# Fitting a helical minibinder to S-adenosylmethionine decarboxylase

How can a helical protein cover a β-sheet where greasy, aromatic and charged side chains lie close together? Covering nonpolar groups is generally favorable, but polar groups shut away from water need new partners. The S-adenosylmethionine decarboxylase proenzyme poses this problem.

Target sequence: MTNALGRHVLLEFYGCPPETLTSTDYVEDVLVGAARVSNAHIVNHLFHQFLPYGVSGVVVIEESHYTIHTWPEHGYAAIDLFTCSDDVDVEVAIQYLKDHFKPSKIEKVEVDRGVNFKLEAV

Starting binder: SRRERRRRIVEEIRARAERNAERRAEKRRRIAERRRENGGRLSPEDRLFVDTDSMIDVLLAADPEEYLDDDREFEAIRRLAEEMLDEFEELLDR

A model of the two together, with the target as the first chain:
């Protein structure tokens, strides 16, 4: 019996300096960087700035993704790390994100994302 | 052609997203009201909707000409878009 789902980590970053969350280029560089340092194999990345503030984006990884949504006016970022590979070190990605978005408080929840089944021990 | 067929697939995905434009706007407004009432915090369900809604906006803003020719890029983005729309439509029906 095997785990069919990947690892899905939801992060809430609070108290980030607004300047780390405003620039589409910077937010893109950080999320792409987090994917790289965690050993994810990036396929593409798509980022968009919403008026008047905030960035939304996705780093598309083979059969998974990392996403981010920022609210600079609140110092808040919602980050979603989903990976199907044991070779991806999500904890390294999390530390990289912390180092570059500099939140004062983080909440982390791991979930069984998607598709309505339960993981069972072998 | 392959590129033309892929462009049609992207157009159908965009049309699917656009059919829900008014429902999206209404739910965004309700969530913004709840967020203000809750000190700026989102419930887990509201966060899931906001995340999915934002991804749809990212996908709609992307220029499809940037990924139509590469097989891996096209397939990965197509799959992501369809998964997000499936989840989004389920969230709208709740």
């Amino acid at each position: 019996m095997t785990n069919a789902l990947g690892r899905h980590v939801l992060l809430e970053f609070y108290g980030c300096p607004p300047e780390t969350l405003t620039s589409t280029d910077y937010v893109e560089d950080v999320l792409v960087g987090a994917a790289r340092v965690s050993n994810a194999h990036i396929v593409n990345h798509l980022f968009h700035q919403f008026l008047p503030y905030g960035v939304s984006g996705v780093v598309v990884i083979e059969e998974s993704h990392y996403t981010i949504h920022t609210w600079p006016e609140h110092g808040y970022a919602a980050i979603d790390l989903f990976t199907c590979s044991d070779d991806v070190d999500v904890e390294v990605a999390i530390q990289y994100l912390k180092d570059h978005f500099k939140p004062s408080k983080i909440e982390k929840v791991e979930v069984d994302r998607g598709v309505n089944f339960k993981l069972e021990a072998v | 052609s392959r590129r033309e067929r892929r462009r049609r697939i992207v157009e159908e995905i965009r049309a699917r997203a656009e059919r829900n434009a008014e429902r999206r706007a209404e739910k965004r407004r309700r969530i913004a009201e709840r967020r203000r009432e809750n000190g700026g915090r989102l419930s887990p369900e509201d966060r899931l909707f906001v995340d999915t809604d934002s991804m749809i906006d990212v996908l709609l803003a992307a220029d499809p000409e940037e990924y139509l020719d590469d097989d891996r890029e096209f397939e990965a983005i197509r799959r992501l878009a369809e998964e997000m729309l499936d989840e989004f439509e389920e969230l709208l029906d709740r």

All structures and binding effects here are computed rather than measured, and may be mistaken. Each round makes one or more replacements in the incumbent, the best binder so far.

## R35F

Binder Arg35, in the first helix, only grazes target Trp71 and Tyr76. What does phenylalanine do here?

The modelled interface improves, and R35F is kept. Phe35 packs against target Trp71, His74 and Tyr76, probably because its ring suits this aromatic cluster. Binder Leu42 also gains contact with Tyr76.

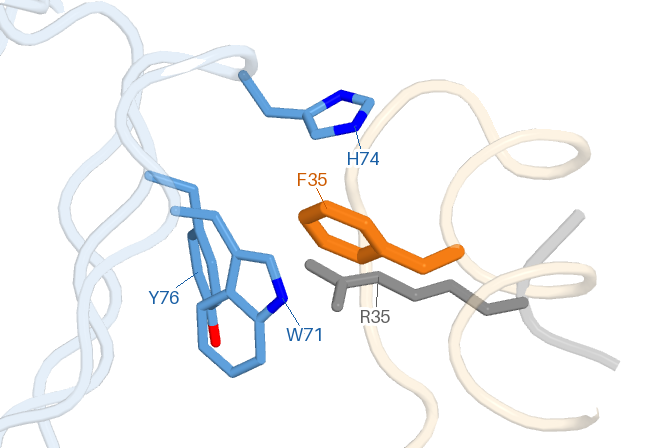
R35F beside target Trp71, His74 and Tyr76, with the old side chain gray, the new one orange and target residues blue. In every panel, a dashed line is a polar contact in that particular model; the text counts only contacts that most of the models share.

## R47K

In the second helix, binder Arg47 hydrogen-bonds to the backbone of target Leu11 and Ile79, forms salt bridges with Glu12 and Asp80, and rests on Ala78. Can lysine substitute?

The replacement is predicted to be severely damaging, and no reliable binding pose emerges. Charge alone seems insufficient: lysine lacks the broad guanidinium group that lets arginine reach several partners at once.

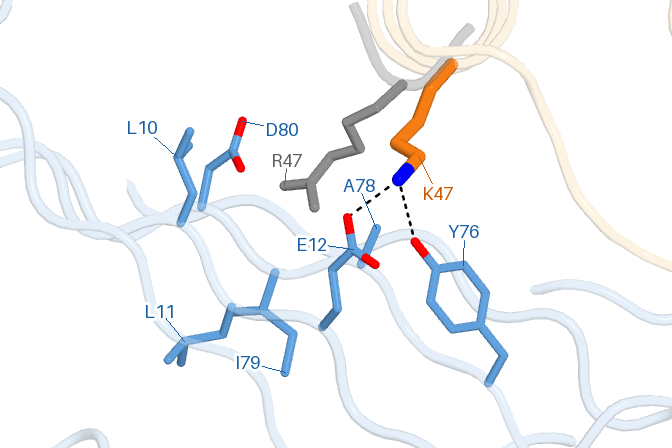
R47K with target Leu11, Glu12, Ala78, Ile79 and Asp80.

## L80I

Binder Leu80, in the third helix, lies against target His65. How does its isomer fare?

It ranks lower. Ile80 keeps His65 and adds target Val60, so the contacts do not explain the decline. Branching near the backbone may suit this helix less well.

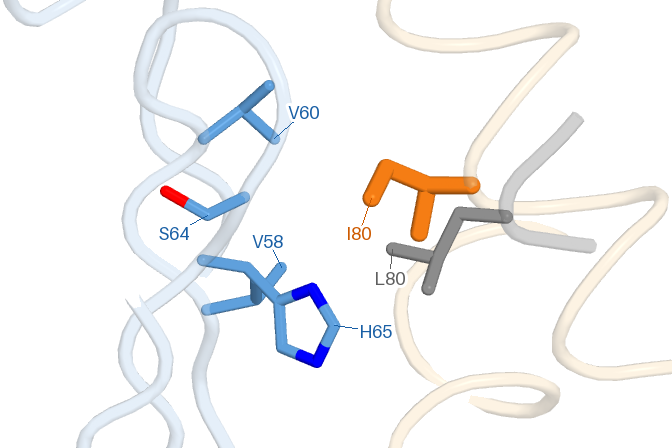
L80I with target Val58, Val60 and His65.

## V50Y/Y67T/I77S

Binder Val50 packs against target His69 and Trp71, while Tyr67 brushes target Asn44 and Ile77 rests on it. What follows from enlarging the first and shrinking the others?

The modelled interface deteriorates sharply, leaving no dependable pose. Crowding at position 50 or lost packing at 77 could be responsible, but the effects cannot be separated.

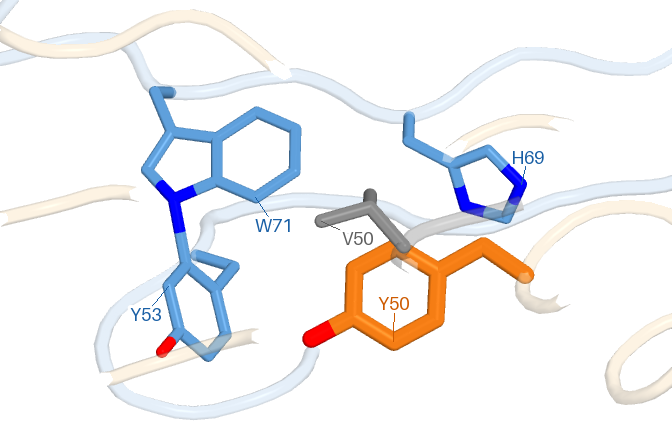
V50Y with target Tyr53, His69 and Trp71.

## L42F

From a loop, binder Leu42 contacts target Trp71 and Tyr76. Does a ring make a difference?

L42F is predicted to be advantageous and joins R35F in the incumbent. Phe42 has the same partners, so the gain may come from covering their rings more fully.

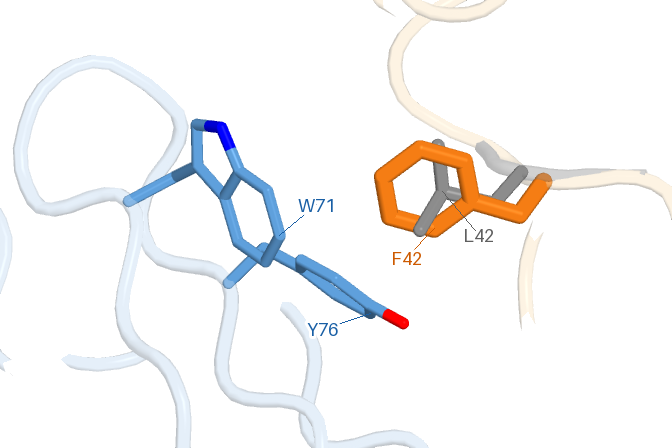
L42F with target Trp71 and Tyr76.

## S54E/M55R/E73S

Binder Ser54 hydrogen-bonds to target His69, Met55 packs against Val58 and Thr67, and Glu73 skims Val43 and Asn44. How does the trio of replacements perform?

It ranks far lower. Glu54 trades the His69 bond for one to target Ser56, Arg55 adds a hydrogen bond to target His65 and a salt bridge to Asp80, and Ser73 stays marginal. Burying new charges may cost more than these bonds repay, though no replacement is tested alone.

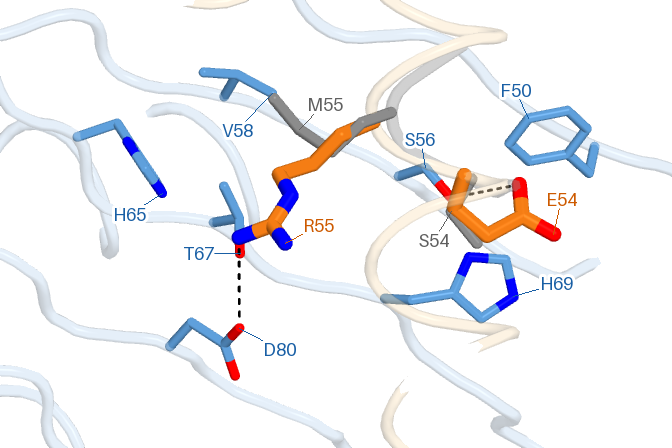
S54E/M55R with target Ser56, Val58, His65, Thr67, His69 and Asp80.

## R36E

Binder Arg36 makes only glancing contact with target His74. Does reversing its charge matter?

The reversal is predicted to be tolerated, with no real change, so the incumbent stays. Glu36 hydrogen-bonds to His74, but an exposed bond probably gains little over bonding to water.

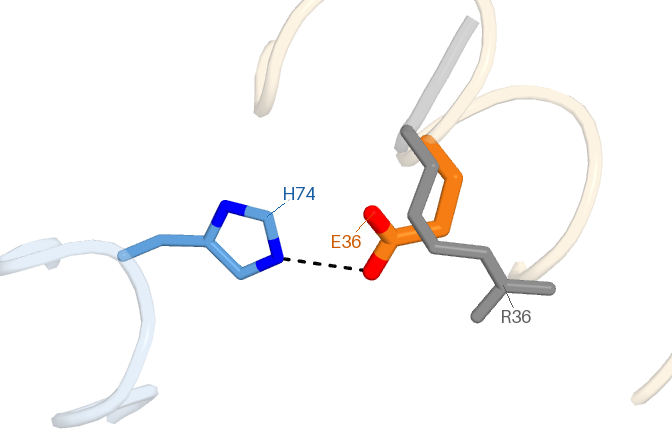
R36E with target His74.

## F35R/F42L/S54R

Binder Phe35 packs against target His74 and Tyr76, Phe42 against Trp71 and Tyr76, and Ser54 bonds to His69. What if both phenylalanines revert while position 54 becomes arginine?

The modelled interface deteriorates. Arg35 and Leu42 make no lasting contact, while Arg54 lies against target Phe50, His69 and Trp71 and bonds to Ser56. Losing both rings plausibly contributes, but Arg54's own effect is unresolved.

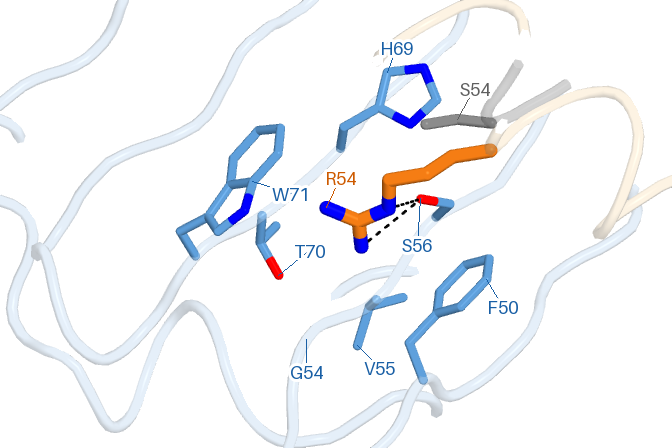
S54R with target Phe50, Ser56, His69 and Trp71.

## R47M/E83F/E90R

Binder Arg47 engages the target backbone, Glu12 and Asp80, whereas binder Glu83 and Glu90 have no regular partners. What comes of replacing all three?

The combination is predicted to be highly damaging. Met47 packs against target Leu10, Glu12 and Ala78 but makes none of arginine's polar bonds. Phe83 meets target Arg113, and Arg90 grazes Phe117. Given R47K, losing arginine is the likeliest cause, although the others may contribute.

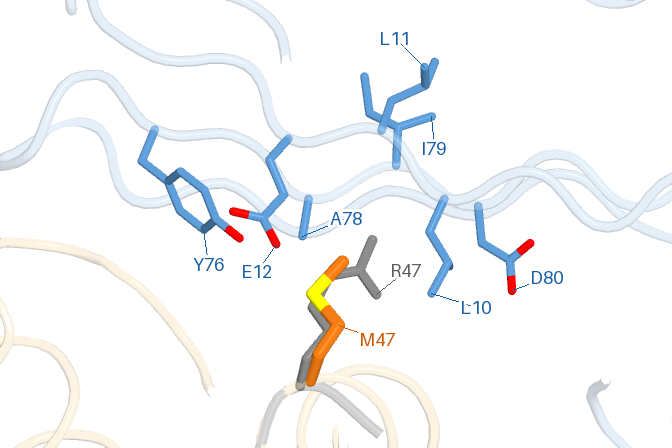
R47M with target Leu10, Leu11, Glu12, Ala78, Ile79 and Asp80.

## F35Y

Binder Phe35 sits against target His74 and Tyr76. What does adding a hydroxyl do?

The design ranks much lower. Tyr35 packs against target Trp71 and His74 but leaves Tyr76. Binder Arg41 loses its packing on target Tyr14, and Arg47 its bond to the Leu11 backbone, suggesting that accommodating the hydroxyl shifts the binder.

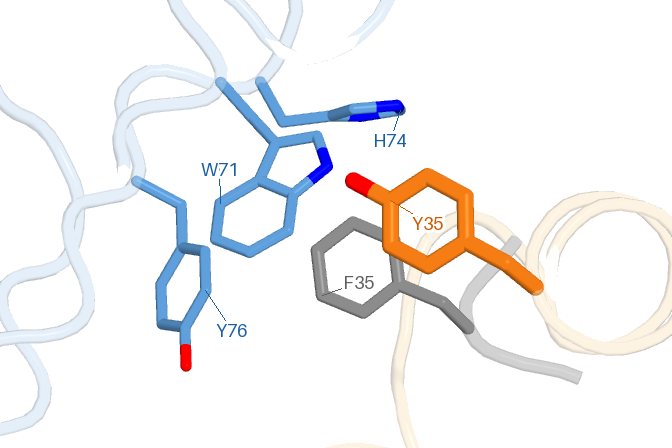
F35Y with target Trp71, His74 and Tyr76.

## E83R

Binder Glu83, in the third helix, has no consistent target contact. Does arginine alter the picture?

The ranking is essentially unchanged, and Glu83 stays. Arg83 hydrogen-bonds to target His65 but approaches the like-charged Arg113, effects that may cancel.

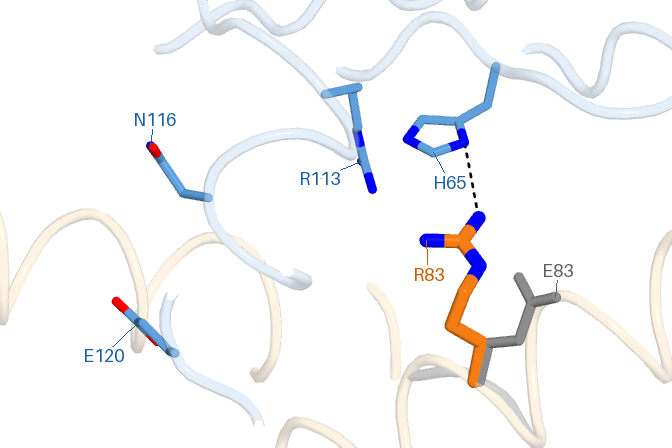
E83R with target His65 and Arg113.

## A61F

Binder Ala61, in the second helix, touches target His48. How does a large ring compare with its methyl group?

The modelled interface deteriorates. Phe61 still packs only against His48, and binder Arg41 gains a hydrogen bond to target Tyr14. Neither explains the loss, though space may be tight.

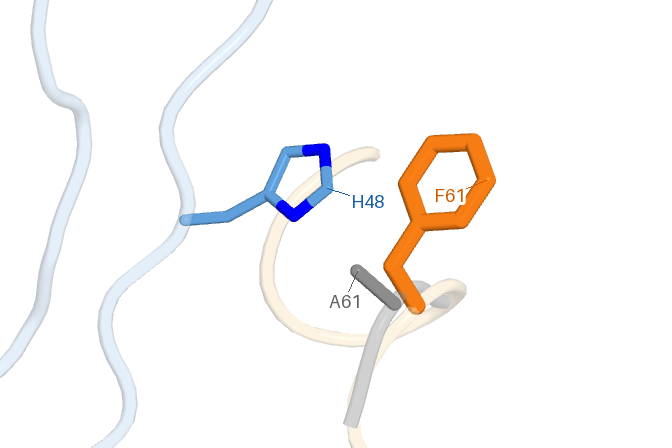
A61F with target His48.

## F35W/A76I/L80S

Binder Phe35 contacts target His74 and Tyr76, Ala76 brushes Val43 and Val60, and Leu80 rests on His65. What happens when the first two grow and the third shrinks?

The set is predicted to be very damaging, and no credible pose is found. Tryptophan or isoleucine may crowd the site, and serine removes nonpolar surface, but none can be singled out.

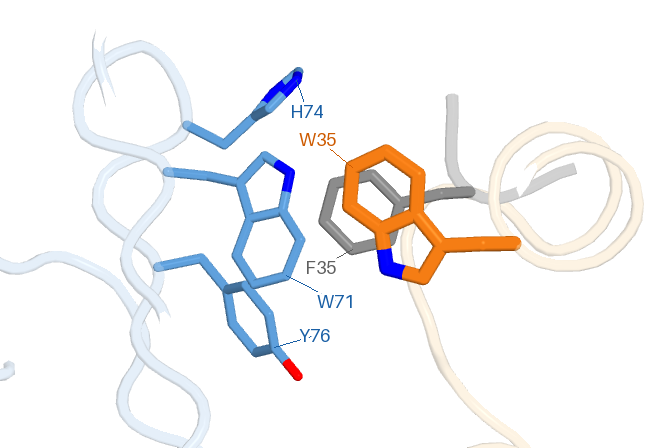
F35W with target Trp71, His74 and Tyr76.

## F35L

The ring of binder Phe35 meets target His74 and Tyr76. Can a nonaromatic hydrophobic residue do the same job?

Leucine ranks far lower. It scarcely reaches His74 and loses Tyr76, although binder Arg41 gains a bond to target Tyr14. Phenylalanine's particular shape seems to matter, but the contacts do not explain why leucine and tyrosine fall so steeply when the earlier design restoring Arg35 falls less.

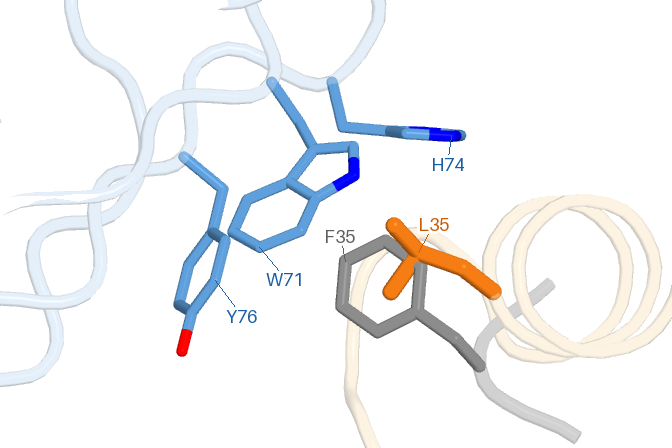
F35L with target Trp71, His74 and Tyr76.

## E83K

Binder Glu83 still lacks a stable partner on the target. What about lysine?

It is predicted to be tolerated, leaving the ranking level and the incumbent in place. Lys83 only brushes target Phe82. As with arginine, charge here appears to matter little.

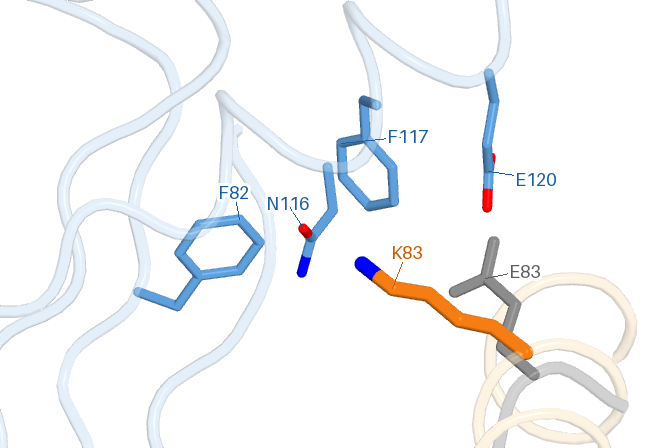
E83K with target Phe82, Asn116, Phe117 and Glu120.

## L59A

Binder Leu59, in the second helix, hardly touches target Leu46. What is the effect of trimming it?

The modelled interface deteriorates greatly. Ala59 makes no sustained contact. Despite small gains elsewhere, binder Arg47 loses its bond to the target Ile79 backbone, and binder Ile77 leaves target Asn44. Such distant losses suggest that Leu59 helps hold the binder's helices in position.

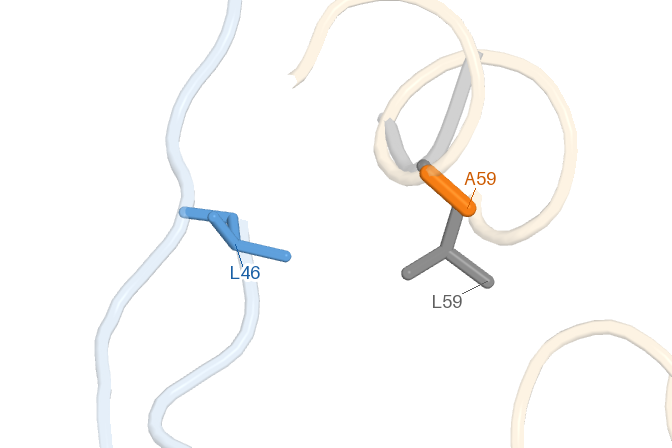
L59A with target Leu46.

## F42W

Binder Phe42 lies against target Trp71 and Tyr76. How does a larger ring system fare?

It ranks lower. Trp42 keeps both partners, but binder Arg41 loses its packing on target Tyr14 and Arg47 its bond to Leu11. The extra bulk may displace these neighbors.

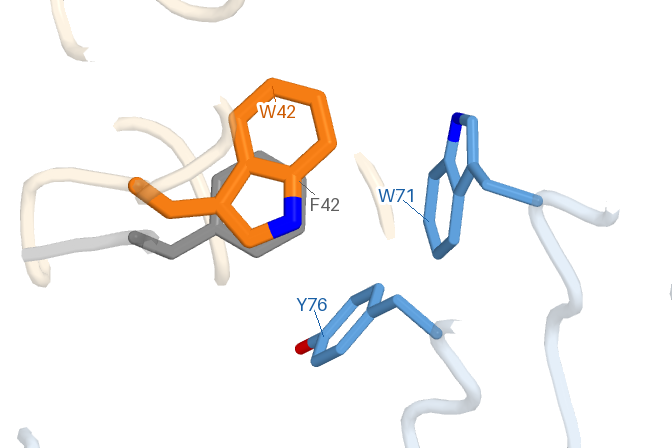
F42W with target Trp71 and Tyr76.

## A32E/D51Q/M84F

Binder Asp51 sits near the like-charged target Asp80, while binder Ala32 and Met84 make no persistent contact. What do these replacements do together?

The modelled interface improves, and all three enter the incumbent. Gln51 hydrogen-bonds to target Thr67 and packs against Asp80. Glu32 grazes target Trp71, and Phe84 grazes His65 and Thr67. Binder Arg41 gains a bond to target Tyr14, Arg47 adds Leu10, and Met55 trades Val58 for Gly57. Relief of charge repulsion is a plausible reason, but D51Q is never tested alone.

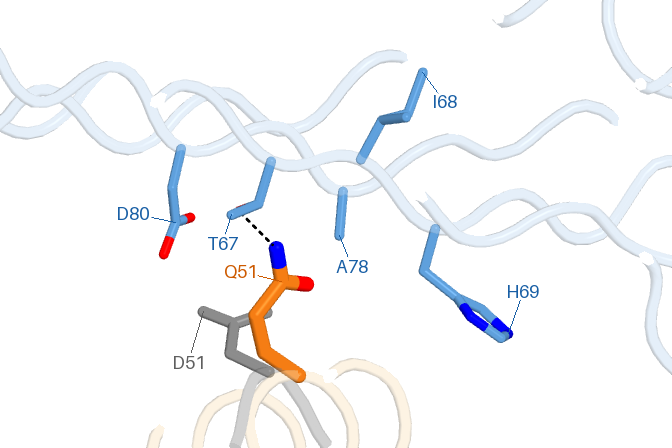
D51Q with target Thr67, His69 and Asp80.

## What this target wants from a binder

The best design carries A32E/R35F/L42F/D51Q/M84F. It ranks far higher than the start, and its interface is predicted with confidence.

Final binder: SRRERRRRIVEEIRARAERNAERRAEKRRRIEERFRENGGRFSPEDRLFVQTDSMIDVLLAADPEEYLDDDREFEAIRRLAEEFLDEFEELLDR

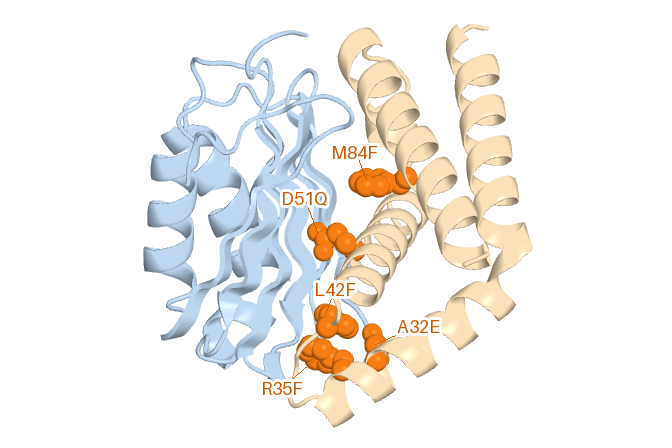
The final complex, with the target pale blue, the binder pale orange and side chains that differ from the start as orange spheres.

The predictions favor arginine at binder position 47, bonding to the backbone of target Leu11 and Ile79 and pairing with Glu12 and Asp80. They favor phenylalanine at binder positions 35 and 42, against the target's aromatic patch around Trp71 and Tyr76. Leucine is preferred at binder positions 59 and 80, and alanine at 61.

With less certainty, since the evidence comes from combined replacements, they favor a neutral polar residue at binder position 51, near target Asp80, and keeping binder Val50, Ser54 and Met55 uncharged and unenlarged over the sheet. Charge at binder positions 36 and 83 appears flexible.

The predictions argue against swapping binder Arg47 for lysine, departing from phenylalanine at the aromatic patch, adding bulk beside target His48, and trimming a hydrophobic residue merely because it has little contact with the target.